Biochemist: The target is the Pcc1-like subunit of an archaeal KEOPS complex: MKKAKIEIVFDCEEEAKLVENSVKPEVRDNVPKSKVGMQRESNLLFLFIESEDVSSLRAACNSYLKWVDTVIRLRREMENLRKTTSL

The starting binder is a nanobody, numbered sequentially along its chain: QVQLVETGGGLVQPGGSLRLSCTASGFTVGTYAMTWYRQAPGKQRELVAVIYGRAGVTNYTDSVRGRFTISRDNTKNMVYLQMNSLKPEDTAVYYCNVYGNGSWGQGTQVTVSS

Here is the predicted structure of the unmutated complex.
């Protein structure tokens, strides 16, 4: 059994909540080869990943971080457009 | 090959409604972040709405929140944008895309005018 603990620090609580809600169903539905837990405290998100071996652990970590990155990038794009509507 | 075809645009009066459709091929919409963008004449293309992966979590820019609804039909591999309470400021070409794709379809023109 191989384990990883990932702590992600967000700019604000709203971003962390969006990521938590977007990723939570992917965590719940991820079964036999890996066990995944998630906890948020304010602007912090913790992922706890246990896998049978290193290969499965790497794949699981990459998958969740890719989703986190997607959510962050799209939220920033929406916020940047609002903030750049005028000089 | 990823292809996205937008339909449903048209001319409407202020306060009217339109439903845009996006037909996707080359991938399955239900497991990706799907987006609607719009581009008004002389302006940069801007993100309008997102629907995320299996969760189906949605997000919107403040200018459309409460008026527009993004949705999808995974069995038809389609994404929709329901636009209500349309304003002249919503006039633009609307584009559907999958996050990370660098290619754009032709889009569909929405014109809100008296």
């Amino acid at each position: 059994m191989k384990k990883a603990k990932i702590e992600i620090v967000f700019d604000c609580e709203e971003e962390a909540k969006l990521v938590e809600n977007s990723v939570k169903p992917e965590v719940r539905d991820n079964v036999p080869k890996s066990k995944v837990g998630m906890q948020r405290e304010s602007n912090l998100l913790f992922l706890f990943i246990e896998s049978e071996d290193v290969s499965s652990l790497r794949a699981a970590c990459n998958s969740y971080l890719k989703w986190v990155d997607t959510v962050i990038r799209l939220r920033r794009e929406m916020e940047n457009l609002r903030k750049t509507t005028s000089l | 090959q990823v292809q996205l075809v937008e339909t449903g645009g048209g001319l409407v009066q202020p306060g009217g409604s339109l439903r845009l459709s996006c037909t996707a091929s080359g991938f399955t919409v239900g497991t990706y972040a799907m987006t609607w963008y719009r581009q008004a004449p002389g302006k940069q293309r801007e993100l309008v709405a997102v629907i995320y992966g299996r969760a189906g979590v949605t997000n919107y820019t403040d200018s459309v929140r409460g008026r527009f609804t993004i949705s999808r039909d995974n069995t038809k591999n389609m994404v929709y944008l329901q636009m209500n309470s349309l304003k002249p400021e919503d006039t633009a070409v609307y584009y559907c895309n999958v996050y990370g794709n660098g290619s754009w379809g032709q889009g569909t023109q929405v014109t809100v005018s008296s």

Where do they meet?

Structural biologist: Every structure and outcome here comes from prediction, not from an assay. The target offers a hydrophobic helical face, including Trp67, Val71, Leu74 and Met78, beside a loop carrying Pro25 and Glu26. The nanobody's CDR2 spans both, with Tyr52 on the helix and Arg54 at the loop. Its CDR3 Tyr99 and framework Leu47 also lie along the helix. Each trial changes the best nanobody so far, the incumbent.

Biochemist: What comes of p.Tyr52His, p.Arg54Met and p.Ala55Thr in CDR2?

Structural biologist: They rank far worse than the start. Tyr52 had covered the target's Trp67, Val71 and Leu74, Arg54 had a salt bridge to its Glu26, and Ala55 met its Ser22 and Pro25. Losing hydrophobic surface and a charge pair could be costly, but the variant has no reliable placement to inspect.

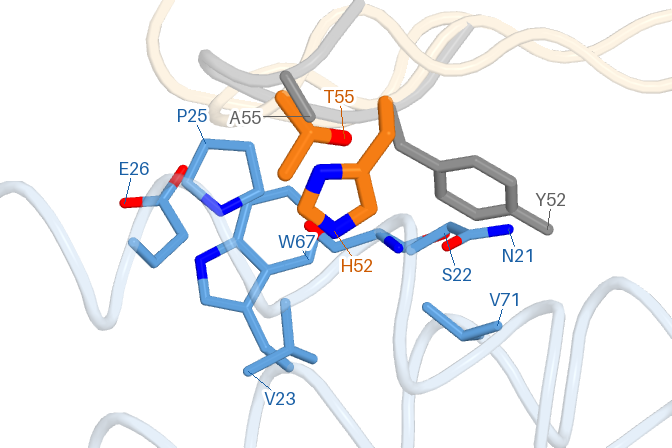
p.Tyr52His and p.Ala55Thr, overlaid on the earlier pose near the target's Ser22, Pro25 and Trp67, with old side chains gray, new ones orange and target residues blue. Here and below, any dashes link polar atoms that lie close in one sampled model; the text goes by what most predictions agree on, which may be fewer bonds.

Biochemist: And p.Gly30Phe and p.Thr31Asp in CDR1, with p.Ala55Gly?

Structural biologist: This set is predicted to improve binding and becomes the incumbent. Phe30 finds no steady partner, Asp31 only brushes the target's Trp67, and Gly55 makes less contact than alanine did. However, the binder's Arg54 gains a salt bridge to target Asp29. Perhaps glycine lets CDR2 settle differently, though no change is isolated.

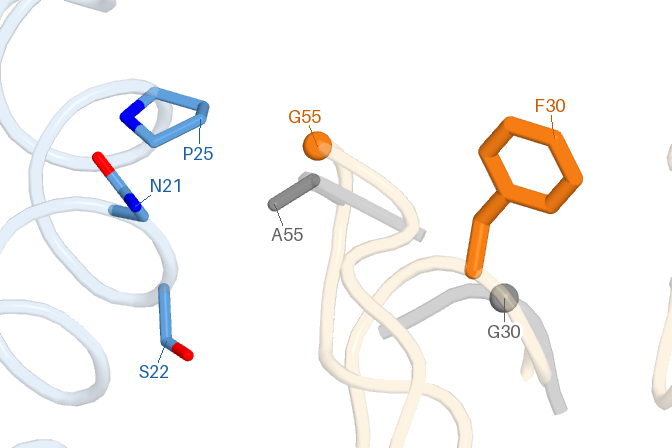
p.Ala55Gly and p.Gly30Phe, with the target's Asn21, Ser22 and Pro25.

Biochemist: How about p.Ala33Leu, p.Arg54Leu and p.Asn59Gln?

Structural biologist: They underperform badly in silico, with no dependable pose. Leucine cannot keep Arg54's salt bridge to target Asp29, and position 33, already skimming the target's helix, may lack room. Asn59's contact with target Met78 is also at stake.

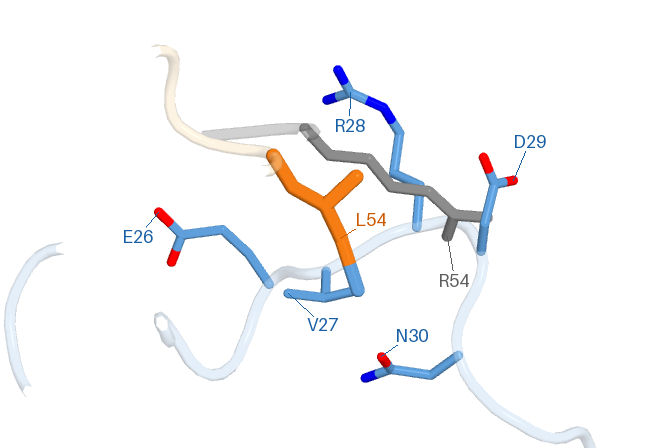
p.Arg54Leu beside the target's Glu26, Arg28 and Asp29.

Biochemist: What about p.Asp31Phe, p.Ala33Phe and p.Gly55Ser?

Structural biologist: The calculation strongly disfavors them and cannot place the binder with confidence. All three original residues touched the target only lightly. A ring at 33 might crowd the target's Trp67, Thr70 and Leu74.

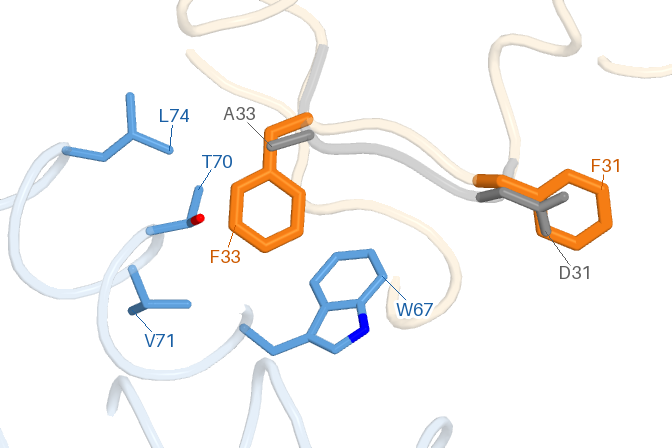
p.Ala33Phe and p.Asp31Phe, with the target's Trp67, Thr70 and Leu74.

Biochemist: Suppose p.Gly55Ser comes with p.Asp31Asn and p.Arg54Ala?

Structural biologist: That ranks about level, so the incumbent stays. Ala54 loses the salt bridge but keeps a hydrogen bond from its own backbone to target Glu26. Ser55 adds one to the backbone of target Ser22, possibly compensating. Asn31 still just grazes target Trp67.

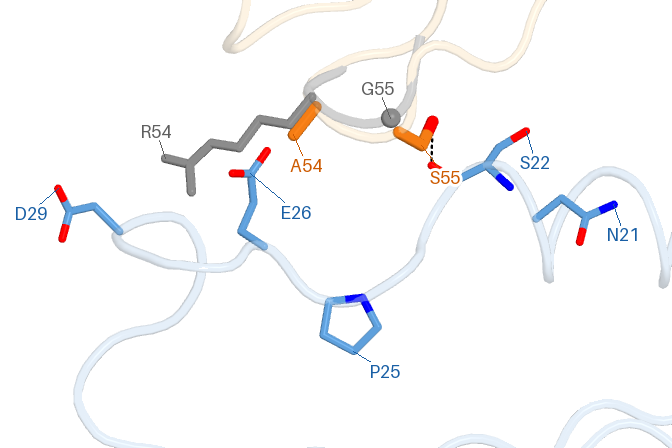
p.Arg54Ala and p.Gly55Ser, with the target's Ser22, Glu26 and Asp29.

Biochemist: And p.Tyr32Leu, p.Thr35Trp and p.Tyr52Phe?

Structural biologist: They are predicted to impair binding severely, and the pose becomes uncertain. Tyr32 was peripheral, but Thr35 sat against target Leu74, where tryptophan may not fit. Phe52 keeps the ring and drops the hydroxyl, a loss we cannot assess separately.

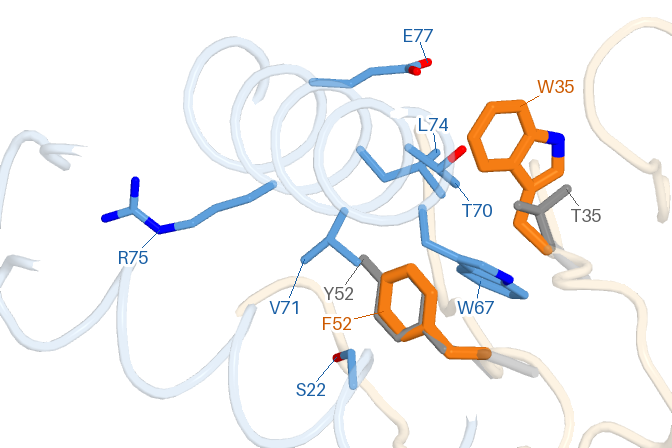
p.Tyr52Phe and p.Thr35Trp, overlaid on the earlier pose near the target's Trp67, Val71 and Leu74.

Biochemist: What do p.Asp31Tyr, p.Tyr32Trp and p.Gly53Glu do?

Structural biologist: They rank much worse, without a trustworthy docked structure. Gly53 lay just against the target's Glu26 and Trp67, so glutamate could bring both crowding and charge repulsion. The CDR1 changes also add bulk near that tryptophan.

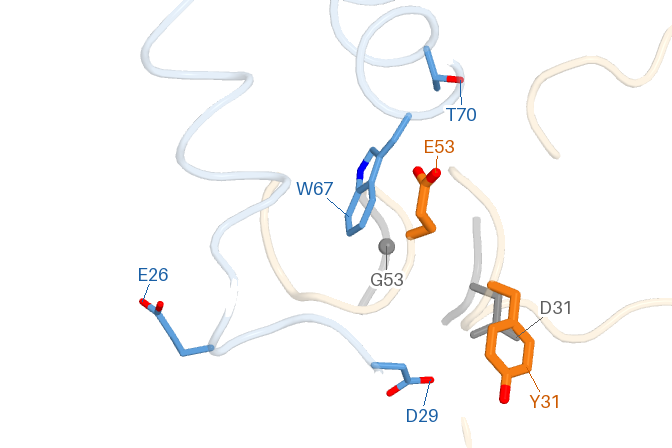
p.Gly53Glu and p.Asp31Tyr, with the target's Glu26, Asp29 and Trp67.

Biochemist: Then p.Asp31Tyr with p.Tyr52Trp and p.Gly53Val?

Structural biologist: A large destabilization of the complex is predicted, with no settled arrangement. Tyr52 already nestled among the target's Ser22, Trp67, Val71 and Leu74. A larger ring with a branched valine next door may overfill that space.

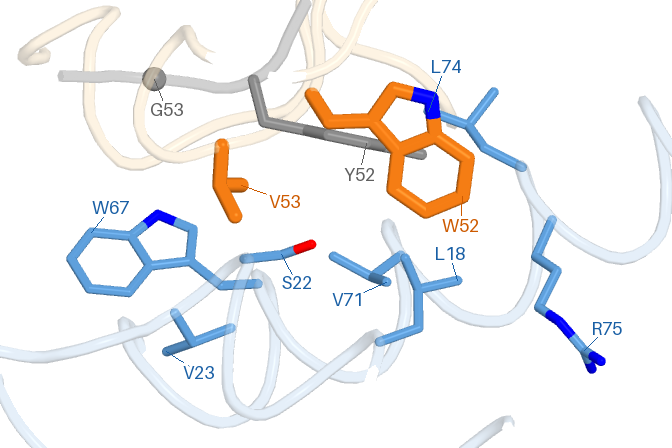
p.Tyr52Trp and p.Gly53Val, with the target's Ser22, Trp67, Val71 and Leu74.

Biochemist: How does p.Asn59Thr fare alone?

Structural biologist: It outperforms the incumbent in silico and is carried forward. This CDR2 residue touched target Met78 as asparagine and reaches Leu18 too as threonine, although the binder's Val50 loses Met78. Threonine's methyl group plausibly suits these nonpolar neighbors better than an amide.

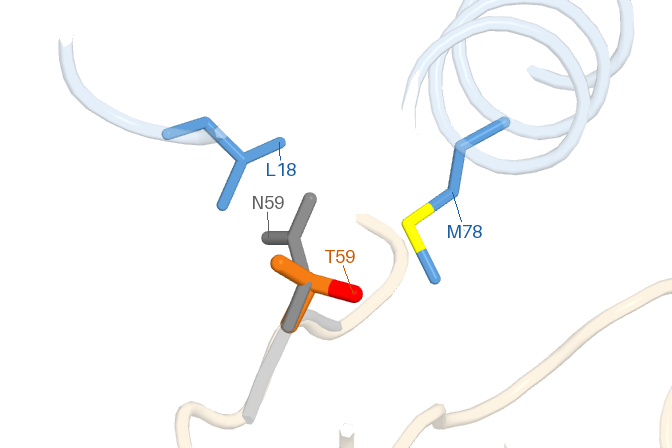
p.Asn59Thr beside the target's Leu18 and Met78.

Biochemist: And p.Tyr32Ser, p.Ala33Asn and p.Gly53Ser?

Structural biologist: The calculation favors them, and all three enter the incumbent. Ser53 rests against target Trp67 and hydrogen-bonds to it and to the backbone of target Ser22, linking two helices. Asn33 settles on target Leu74, while Ser32 has no steady contact. Elsewhere, the binder's Phe30 reaches target Glu26 and its Val50 regains Met78, though its Tyr37 lets go of Glu77. This trial alone cannot divide the credit.

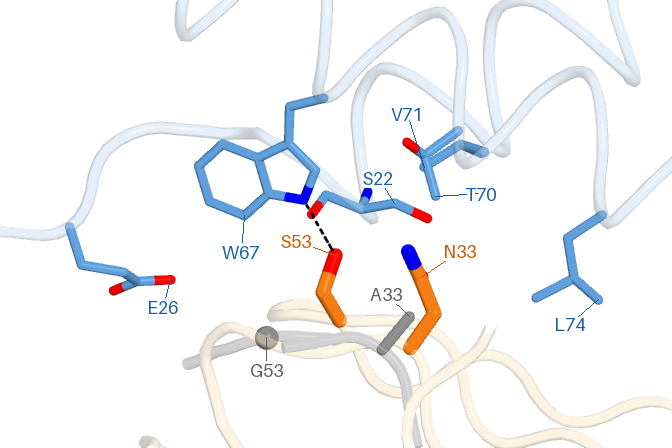
p.Ala33Asn and p.Gly53Ser, with the target's Ser22, Trp67 and Leu74.

Biochemist: What happens with p.Asp31Ser, p.Asn33Phe and p.Tyr52Leu?

Structural biologist: Predicted binding is heavily impaired, and no convincing pose emerges. In the incumbent, Tyr52 contacts the target's Leu18, Val71 and Leu74 and hydrogen-bonds to its Arg75 backbone. Leucine's side chain cannot make that bond, and Phe33 may again be too large.

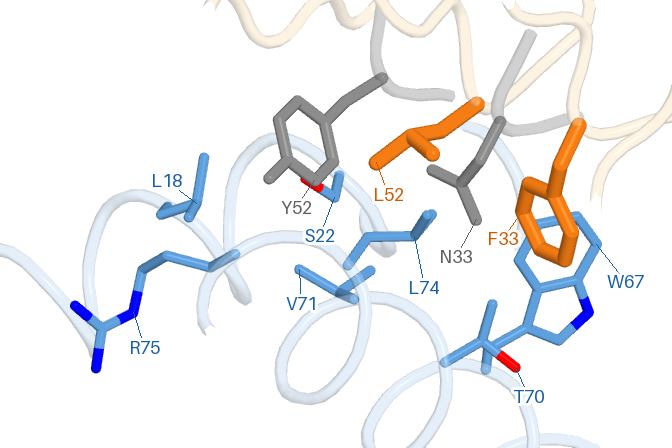
p.Tyr52Leu and p.Asn33Phe, with the target's Leu18, Val71, Leu74 and Arg75.

Biochemist: What of p.Asn33Arg, p.Arg54Val and p.Tyr99Arg?

Structural biologist: They underperform by a wide margin in silico, leaving the placement unresolved. Tyr99 lay across the target's Thr70, Arg73 and Leu74 and hydrogen-bonded to its Glu77. Arginine there might be repelled by Arg73, while Val54 forfeits the salt bridge and Arg33 brings charge near target Leu74.

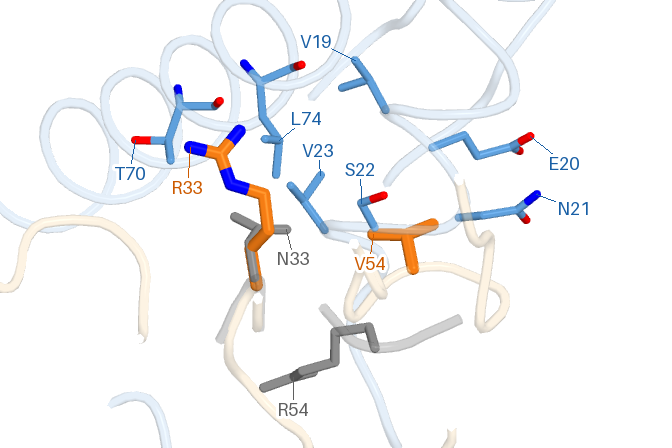
p.Arg54Val and p.Asn33Arg, overlaid on the earlier pose near the target's Ser22, Thr70 and Leu74.

Biochemist: And p.Asn33Trp, p.Arg54Asn and p.Tyr99Leu at the same positions?

Structural biologist: These too are strongly disfavored by the calculation, with no credible pose. Leu99 lacks a hydroxyl for target Glu77, Asn54 lacks the charge for target Asp29, and Trp33 is bulky. Any of these could contribute.

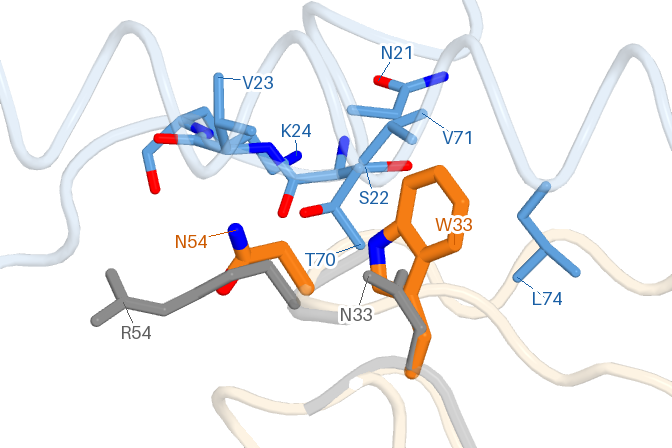
p.Arg54Asn and p.Asn33Trp, overlaid on the earlier pose near the target's Ser22, Lys24 and Leu74.

Biochemist: What does p.Val50Pro do by itself?

Structural biologist: It ranks far worse. Proline still touches the target's Leu74 and Met78, so local contacts don't explain it. Despite some gains elsewhere, the binder's Gly55 loses its backbone hydrogen bond with target Asn21, Val57 leaves target Leu18, and Phe30 leaves target Glu26. Proline, rigid and lacking a backbone NH, may distort the strand supporting CDR2.

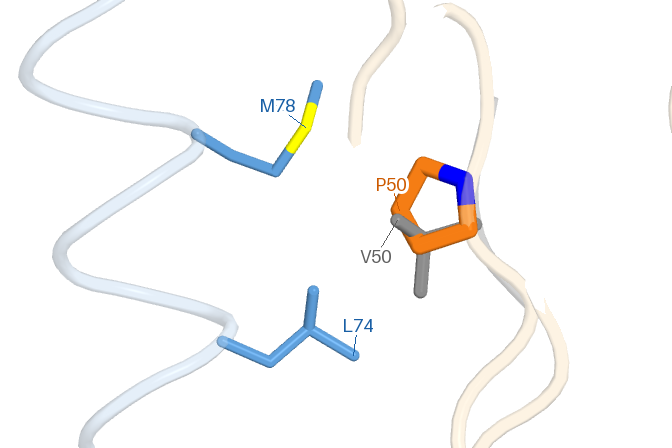
p.Val50Pro beside the target's Leu74 and Met78.

Biochemist: And p.Ser53Gly, restoring the original residue?

Structural biologist: It is predicted to destabilize the complex greatly. Glycine merely skims the target's Ser22 and Trp67, and the hydrogen bonds to them vanish. Other contacts shift too, with the binder's Tyr37 recovering target Glu77. Since this change stands alone, it shows that Ser53 matters in this design, probably by tying those helices to CDR2.

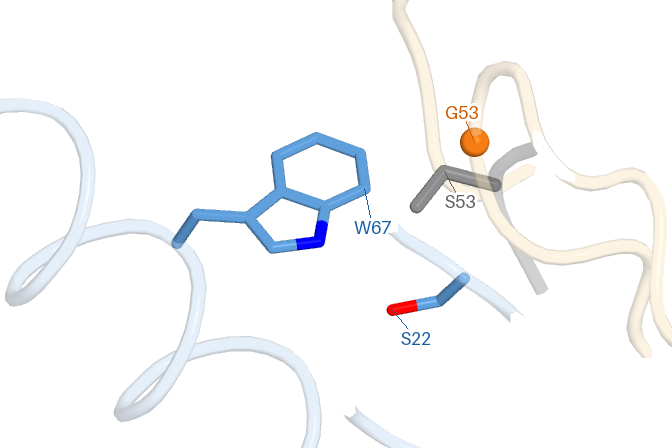
p.Ser53Gly beside the target's Ser22 and Trp67.

Biochemist: How about p.Arg54Leu, p.Val57Ser and p.Tyr99Trp?

Structural biologist: They rank much worse, and the binder's position is unclear. Val57 had leaned on the target's Leu18 and Asn21, and serine offers less nonpolar surface. The side-chain interactions of Arg54 with target Asp29 and Tyr99 with target Glu77 are also removed.

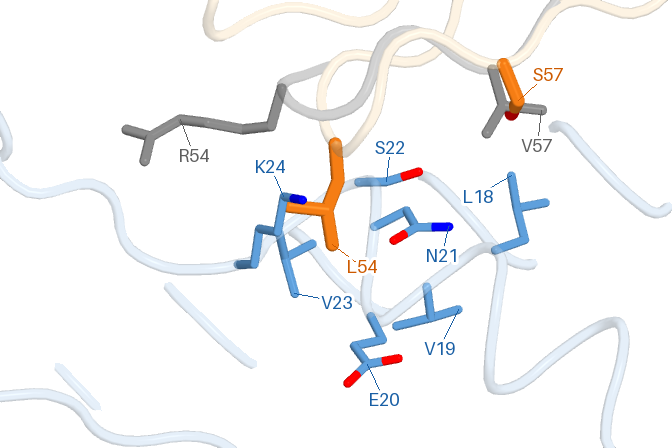
p.Arg54Leu and p.Val57Ser, overlaid on the earlier pose near the target's Leu18, Asn21 and Lys24.

Biochemist: And p.Arg54Ser alone?

Structural biologist: It is predicted to impair binding sharply. Arginine had paired with target Asp29 and hydrogen-bonded to the backbone of target Lys24. Serine bonds to the target's Ser22 backbone instead, the binder's Ser53 loses target Trp67, and its Asp31 comes close to the like-charged Asp29. Alanine was tolerated earlier, with other changes and before Ser53 arrived, so the need for arginine seems to depend on context.

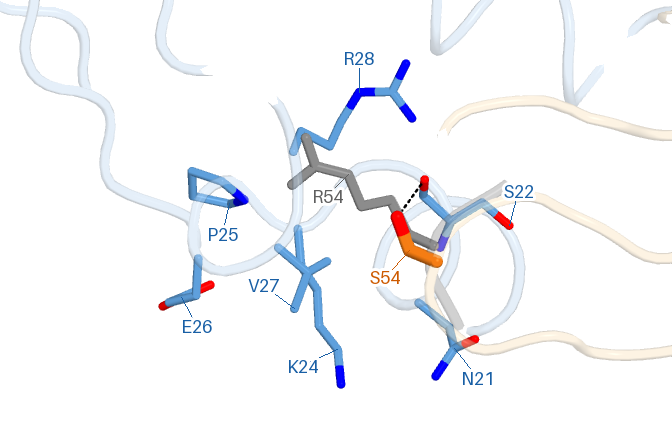
p.Arg54Ser, with the target's Ser22, Lys24 and Glu26.

Biochemist: What about p.Phe30Tyr, p.Val50His and p.Thr59Leu?

Structural biologist: The calculation disfavors them heavily and yields no firm pose. Phe30 had rested on the target's Glu26 and Arg28, and Thr59 by now only grazed its Met78. Histidine may be too large and polar for Val50's place against the target's Leu74 and Met78, though it isn't tested alone.

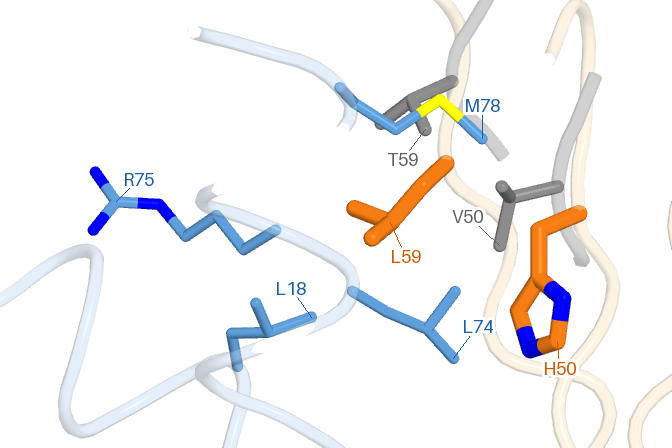
p.Thr59Leu and p.Val50His, with the target's Leu18, Leu74 and Met78.

Biochemist: Which design comes out best overall?

Structural biologist: The one carrying p.Gly30Phe, p.Thr31Asp, p.Tyr32Ser, p.Ala33Asn, p.Gly53Ser, p.Ala55Gly and p.Asn59Thr. It ranks far better than the start, with a confidently predicted interface. Its sequence is: QVQLVETGGGLVQPGGSLRLSCTASGFTVFDSNMTWYRQAPGKQRELVAVIYSRGGVTTYTDSVRGRFTISRDNTKNMVYLQMNSLKPEDTAVYYCNVYGNGSWGQGTQVTVSS

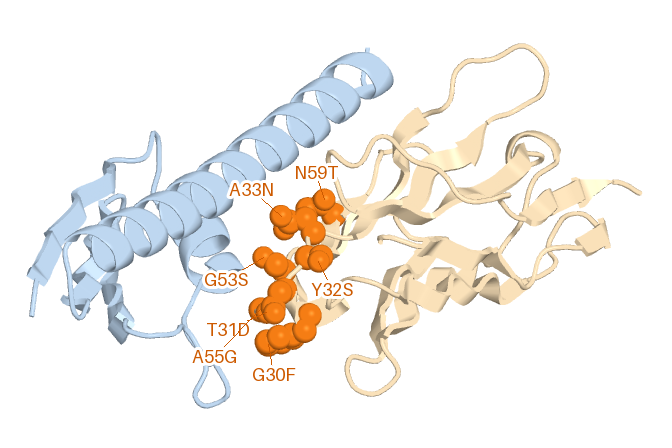
The final complex, with the target pale blue, the binder pale orange and side chains that differ from the start as orange spheres.

Biochemist: So what does this target want from a binder?

Structural biologist: The predictions favor nonpolar cover for its helical face and precise polar contacts around it. The binder's Leu47, Val50, Tyr52, Val57 and Tyr99 cover the patch formed by the target's Leu18, Val71, Leu74, Met78 and Leu81. The tyrosines also hydrogen-bond, Tyr52 to the target's Arg75 backbone and Tyr99 to its Glu77, though neither is changed in isolation.

Single changes give the firmest guidance on the binder. They favor a small hydroxyl-bearing serine at 53, between the target's Ser22 and Trp67, and alongside it a long, positive arginine at 54, facing the acidic loop. They also prefer threonine to asparagine at 59, and valine to proline at 50.

More tentatively, the predictions argue against large side chains at 33, 35 and 53, and against replacing Tyr52 or Tyr99. Those changes appear only in poorly ranked combinations, so their individual costs remain unknown.